Target, a bacterial DUF2795 domain-containing protein: MATVNPIQVQKFLSGMDYPASKEEIVTHAQSQGADDKVMQTLQQLPDESFQTPADVSQAIGRIE

Starting nanobody: QVQLQESGGGLVQTGGSLRLSCKASGRTSSIQAMAWSRQAPGKQREFVASINTFNGSTYYSGSVKGRFTVSRDNAKETVYLQMNDLKPEDSAVYYCAANAEIPDYDEPRFRFYWGRGTQVTVSS

Predicted structure:
Amino acid sequence: MATVNPIQVQKFLSGMDYPASKEEIVTHAQSQGADDKVMQTLQQLPDESFQTPADVSQAIGRIE
Amino acid sequence: QVQLQESGGGLVQTGGSLRLSCKASGRTSSIQAMAWSRQAPGKQREFVASINTFNGSTYYSGSVKGRFTVSRDNAKETVYLQMNDLKPEDSAVYYCAANAEIPDYDEPRFRFYWGRGTQVTVSS
Repeated sequence: MATVNPIQVQKFLSGMDYPASKEEIVTHAQSQGADDKVMQTLQQLPDESFQTPADVSQAIGRIE
Repeated sequence: QVQLQESGGGLVQTGGSLRLSCKASGRTSSIQAMAWSRQAPGKQREFVASINTFNGSTYYSGSVKGRFTVSRDNAKETVYLQMNDLKPEDSAVYYCAANAEIPDYDEPRFRFYWGRGTQVTVSS
């Protein structure tokens, strides 16, 4: 199974307004054309408000 | 600016069905995706389903996949959530959301708009 790296994910989160909730991140990525693999990874994020793009990337790194 | 109005909530028995509607008004041409989220008492709001306004692609949370269907009527600026095989754990306030592009001459920027919510109660 191919892994999703945080840099690839961040291209689908461009233009987001932070702080952002998990559900806002998931919805935004879907609007930007993210595939099922990226979407599944984002759904595994903790249910919290993320203050910066770096916080999201760190959380994604813990999923792998 | 985008305004969202949910409707269709109510009381239903386990195994039943409901269809929620969310009508968008205002600058609806800027909407990139619409989504449904829900919040049960004492819990954080969670993602349910979303639909891309350009190509109609959909994504569902694992807890509702196969039971819920999100769809859109472009002519009416309305998104629907068909909820089948409802369970007590589906009881929540359901919120409609829209991710809309806002004008920026340097780069694309996006903002979320949220409805006021509609209550769904599933009894055993």

The site ran along a helical stretch of the target from E23 to Q32, flanked by a second from D36 to Q43 and by loops around G15 and D47. The nanobody's CDR1 and CDR2 met target Q30 and S31, CDR3 lay over H28 and G15, and framework residues covered the acidic E23 and E24. Numbering is sequential along each chain, with no antibody scheme applied. All structures and binding effects here are predictions, not experimental findings. Each trial changed the best design so far, called the template.

The first trial combined S57N and F112R. In CDR2, S57 hydrogen-bonded to target Q30, while F112 in CDR3 rested on target E24, T27 and H28. In terms of predicted binding, this was a step backward. No reliable pose emerged, so neither change could be singled out.

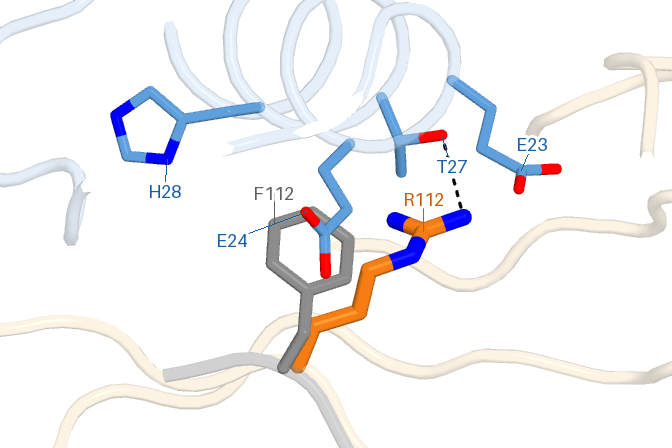
F112R beside target E23, E24, T27 and H28, with the old side chain gray, the new one orange and target residues blue. These views use one predicted model apiece and draw its polar contacts as dashes; only those that persist from model to model count as bonds in the text.

Next came N52Q and Y59R, both in CDR2. N52 hydrogen-bonded to target Q30, and Y59 lay against target M39 and Q43. Per the model, the pair probably left recognition intact. Q52 shifted to target S31, and R59 formed a salt bridge with target D36 but gave up Q43, so gains and losses may have cancelled. The template stayed.

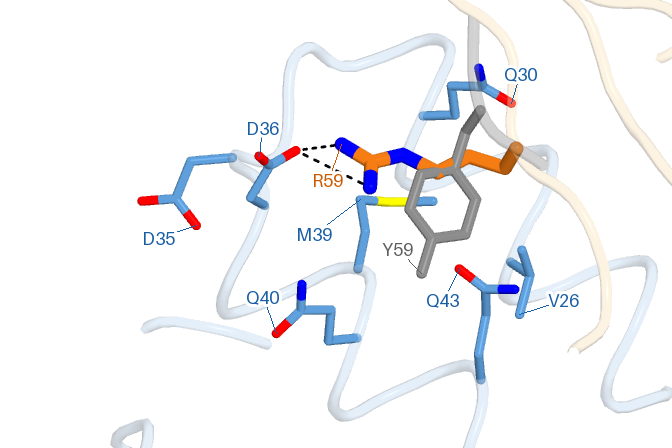
Y59R near target Q30, D36, M39 and Q43.

N99A and F112S trimmed CDR3, where N99 hydrogen-bonded to target H28 and S31 and F112 spanned E24, T27 and H28. With both in place, predicted binding stayed level, and neither was kept. A99 touched target T27, S112 retained only E24, and binder A33 and S50 picked up target Q30. Apparently neither the asparagine's hydrogen bonds nor the ring was indispensable.

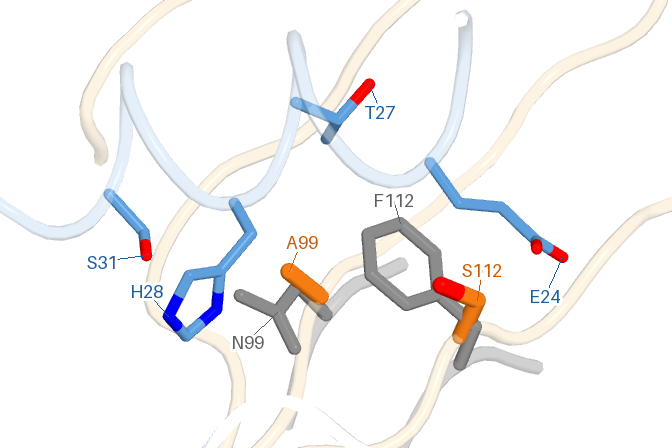
F112S and N99A facing target E24, T27, H28 and S31.

F110H and F112H replaced both phenylalanines around target H28; F110 also paired its backbone with target G15. For modelled binding, this was neither a gain nor a loss, and the template stood. H110 preserved the G15 and H28 contacts, plausibly because histidine is also a flat ring. H112 lost H28 but hydrogen-bonded to the target's E24 backbone.

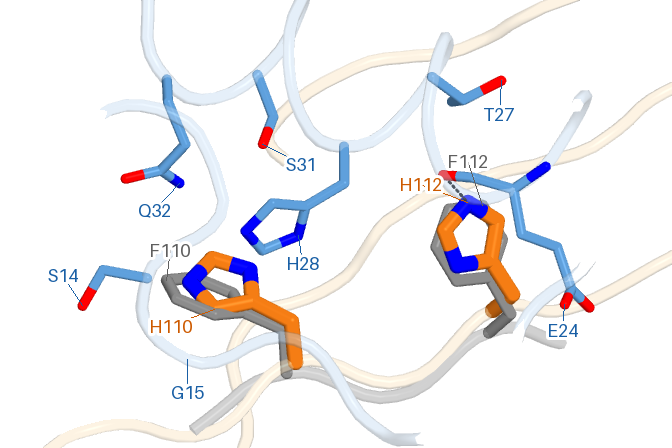
F110H and F112H near target G15, E24, T27 and H28.

Y59F and N99V removed polar groups from the residue on target M39 and Q43 and the one bonded to target H28 and S31. The model suggested that they enhanced recognition, and this became the template. F59 added target V26 and Q40, while V99 only grazed T27, H28 and S31. A plain phenyl ring may suit the greasy V26 and M39 patch, though the valine could also have contributed.

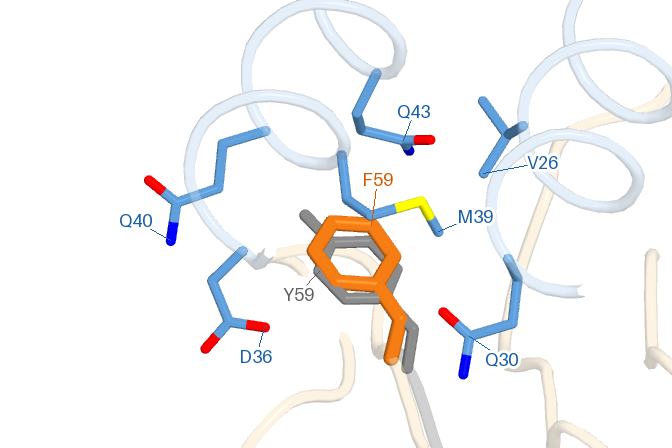
Y59F among target V26, M39, Q40 and Q43.

V99L then lengthened that lightly touching valine. With leucine in place, computed binding fell, so valine stayed. L99 reached target H28, but binder F112 lost its own contact there, suggesting that the larger side chain crowded its neighbor.

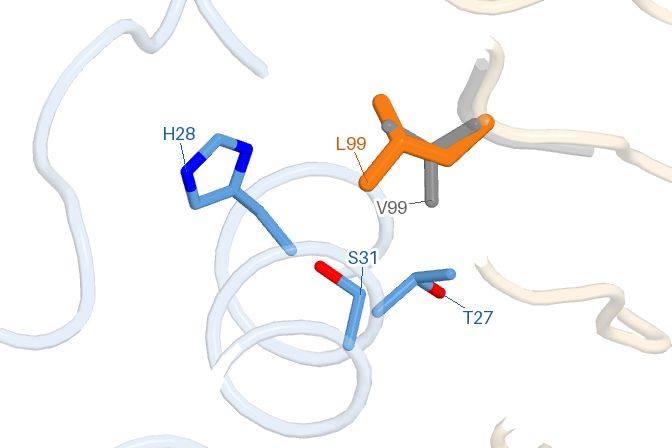
V99L opposite target T27, H28 and S31.

S57G and F112Y altered the serine whose backbone bonded to target Q30 and the ring on target E24, T27 and H28. Predicted binding took a step back from the template. G57 kept the backbone bond, and Y112 hydrogen-bonded to H28 and reached target M16. However, binder F110 lost its backbone bond to target G15, and binder R45 its salt bridge to target E23. Accommodating the hydroxyl may have shifted the nanobody, although glycine could also have loosened CDR2.

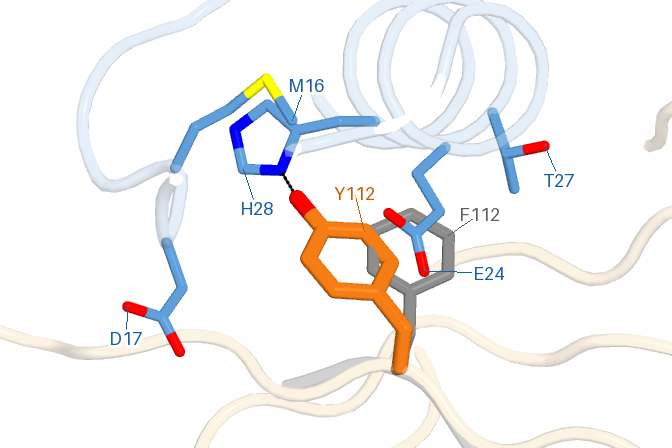
F112Y near target M16, E24, T27 and H28.

A33F and F110V enlarged the CDR1 alanine on target S31 and shrank the ring on target G15, H28 and Q32. According to the model, they probably impaired recognition severely. There was no trustworthy pose to inspect. A clash at 33 or lost ring packing at 110 would each be plausible.

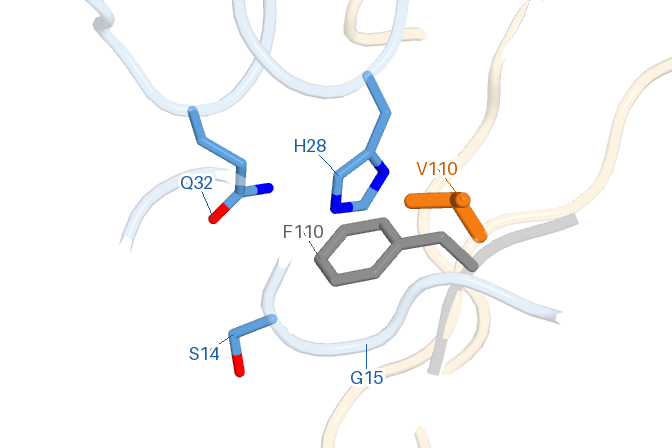
F110V beside target S14, G15, H28 and Q32.

N52D and S57P changed the CDR2 residues hydrogen-bonded to target Q30. With them in place, predicted binding fell sharply, and the complex could not be placed with confidence. Aspartate lacks asparagine's side-chain hydrogen-bond donor and proline lacks a backbone NH, so either might have undone the hold on Q30.

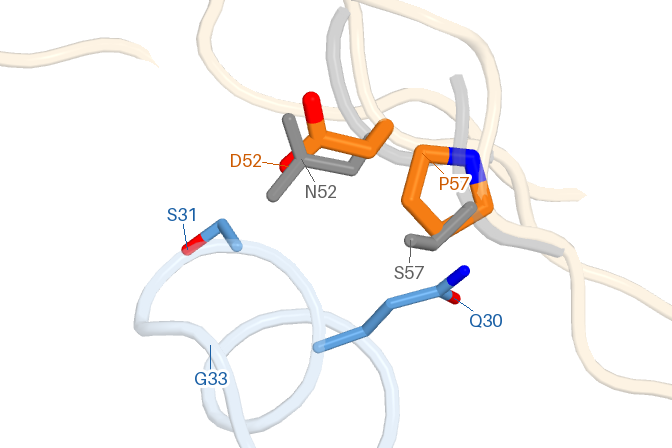
N52D and S57P near target Q30, S31 and G33.

N52L was paired with F112Y, changing the asparagine on the target's Q30 backbone and the ring on E24, T27 and H28. In modelled binding, this was a large step backward, again without a dependable pose. Leucine cannot hydrogen-bond through its side chain, which may have mattered, but the tyrosine confounded that reading.

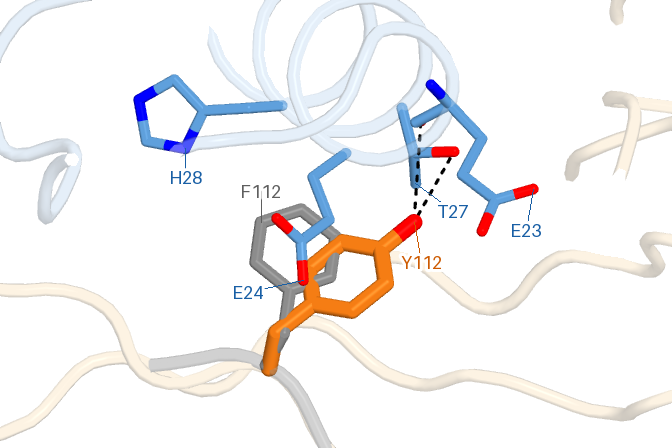
F112Y facing target E23, E24, T27 and H28.

V99I and F112Y added bulk to the valine grazing target T27, H28 and S31 and to the neighboring ring. Per the model, recognition probably suffered. I99 took up target H28, while Y112 left it and hydrogen-bonded to T27, a trade resembling the crowding seen with leucine. Tyrosine at 112 had now appeared in three discarded designs, though never alone.

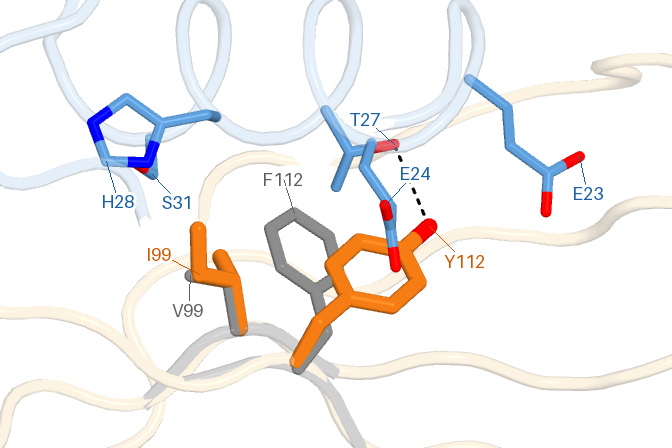
F112Y and V99I near target E24, T27, H28 and S31.

S50T added a methyl group to a CDR2 serine lying against target Q30. Predicted binding held level, and the template was retained. T50 kept that contact while binder F47 lost target Q43; the methyl seemed to offer nothing useful.

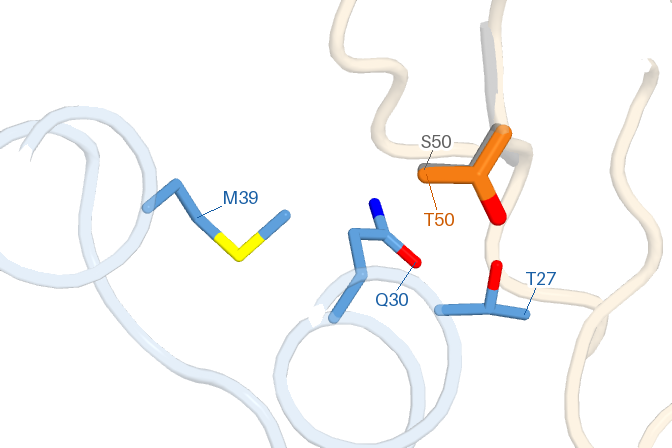
S50T beside target T27, Q30 and M39.

Q32W changed a CDR1 glutamine that only brushed target S31. In terms of predicted binding, it improved on the template and was carried forward. W32 lay against target S31 and Q32, and binder A33, S50 and S57 gained contacts with target Q30. The broad indole probably covered the end of the helix and helped seat the nearby loops.

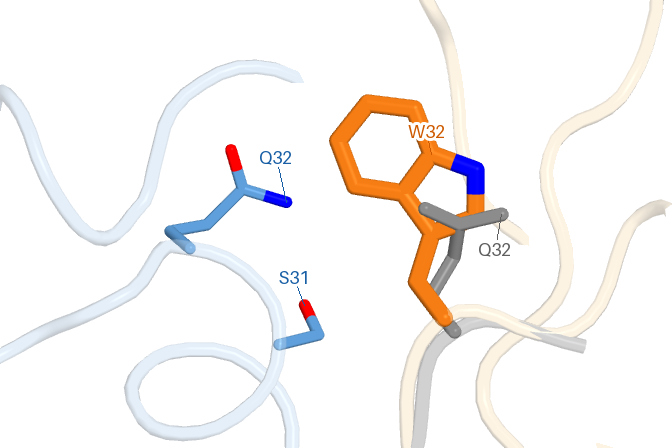
Q32W facing target S31 and Q32.

S57D and T58V followed in CDR2, where S57 hydrogen-bonded to target Q30 and T58 hardly reached it. The model indicated that recognition was probably unchanged, and neither was adopted. D57 retained only the backbone bond and V58 remained peripheral, suggesting that the serine hydroxyl was dispensable.

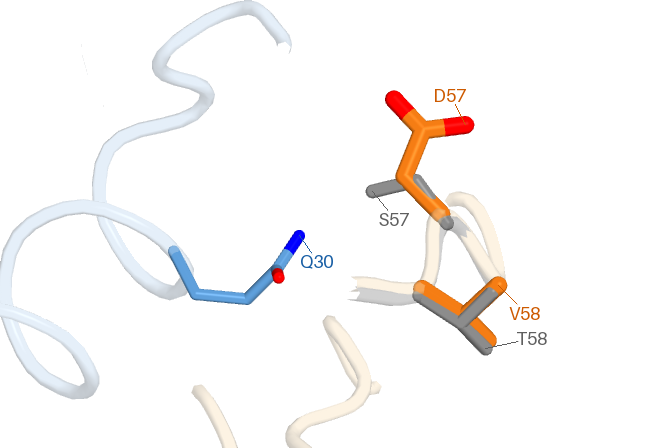
S57D and T58V near target Q30.

W32S replaced the indole on target S31 and Q32 with a small polar side chain. With serine there, computed binding fell, so tryptophan stayed. S32 scarcely reached S31, and several binder contacts with target Q30 disappeared, supporting the idea that the large ring steadied this region.

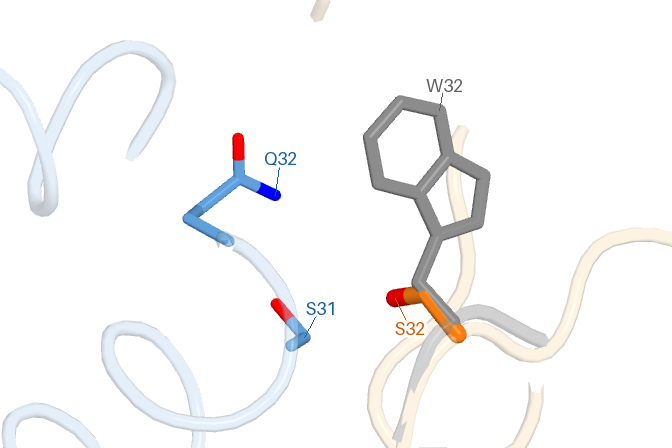
W32S opposite target S31 and Q32.

I102V and F112T both lay in CDR3. I102 had no persistent target contact, while F112 still covered target E24, T27 and H28. For predicted binding, the pair was an improvement and became the template. V102 remained off the interface and T112 touched only E24, but binder P108 gained target D17 and binder R109 paired its backbone with target G15. Less bulk may have let CDR3 settle against that target loop, though the two changes were not separated.

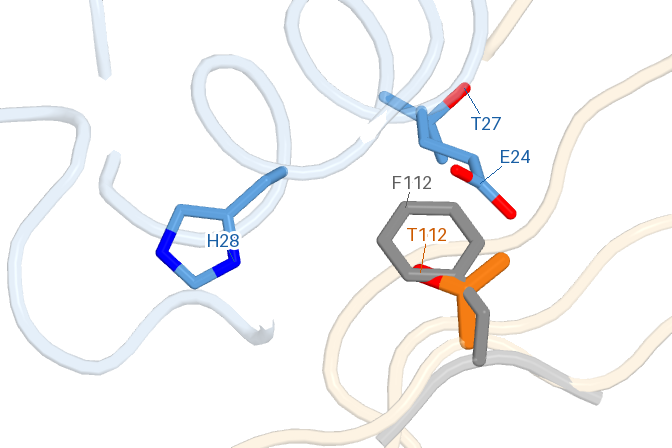
F112T beside target E24, T27 and H28.

That design was the best overall, carrying Q32W, Y59F, N99V, I102V and F112T. It had a confidently modelled interface and far better predicted binding than the start.

Final nanobody: QVQLQESGGGLVQTGGSLRLSCKASGRTSSIWAMAWSRQAPGKQREFVASINTFNGSTFYSGSVKGRFTVSRDNAKETVYLQMNDLKPEDSAVYYCAAVAEVPDYDEPRFRTYWGRGTQVTVSS

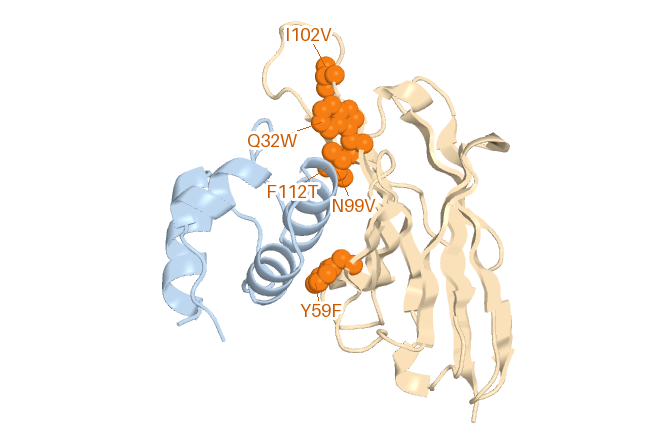
The final complex, with the target pale blue, the binder pale orange and side chains that differ from the start as orange spheres.

For this target, the predictions favor a large aromatic at binder 32 over target S31 and Q32, and a phenyl ring at 59 against target M39, Q40 and Q43. They favor keeping CDR2's hydrogen bonds to target Q30, through the side chain at 52 and the backbone at 57. CDR3 fared best with compact residues at 99 and 112, a flat ring at 110 on target H28, and backbone pairing from 109 and 110 to target G15, with R111 forming a salt bridge to target D17. Framework R45, F47 and W114, never varied, covered target E23, E24 and V26.

The predictions argue against leucine at binder 99 and serine at 32. Less certainly, since they were tried only in pairs, they also disfavor isoleucine at 99, tyrosine or arginine at 112, phenylalanine at 33, valine at 110, aspartate or leucine at 52, and proline, glycine or asparagine at 57.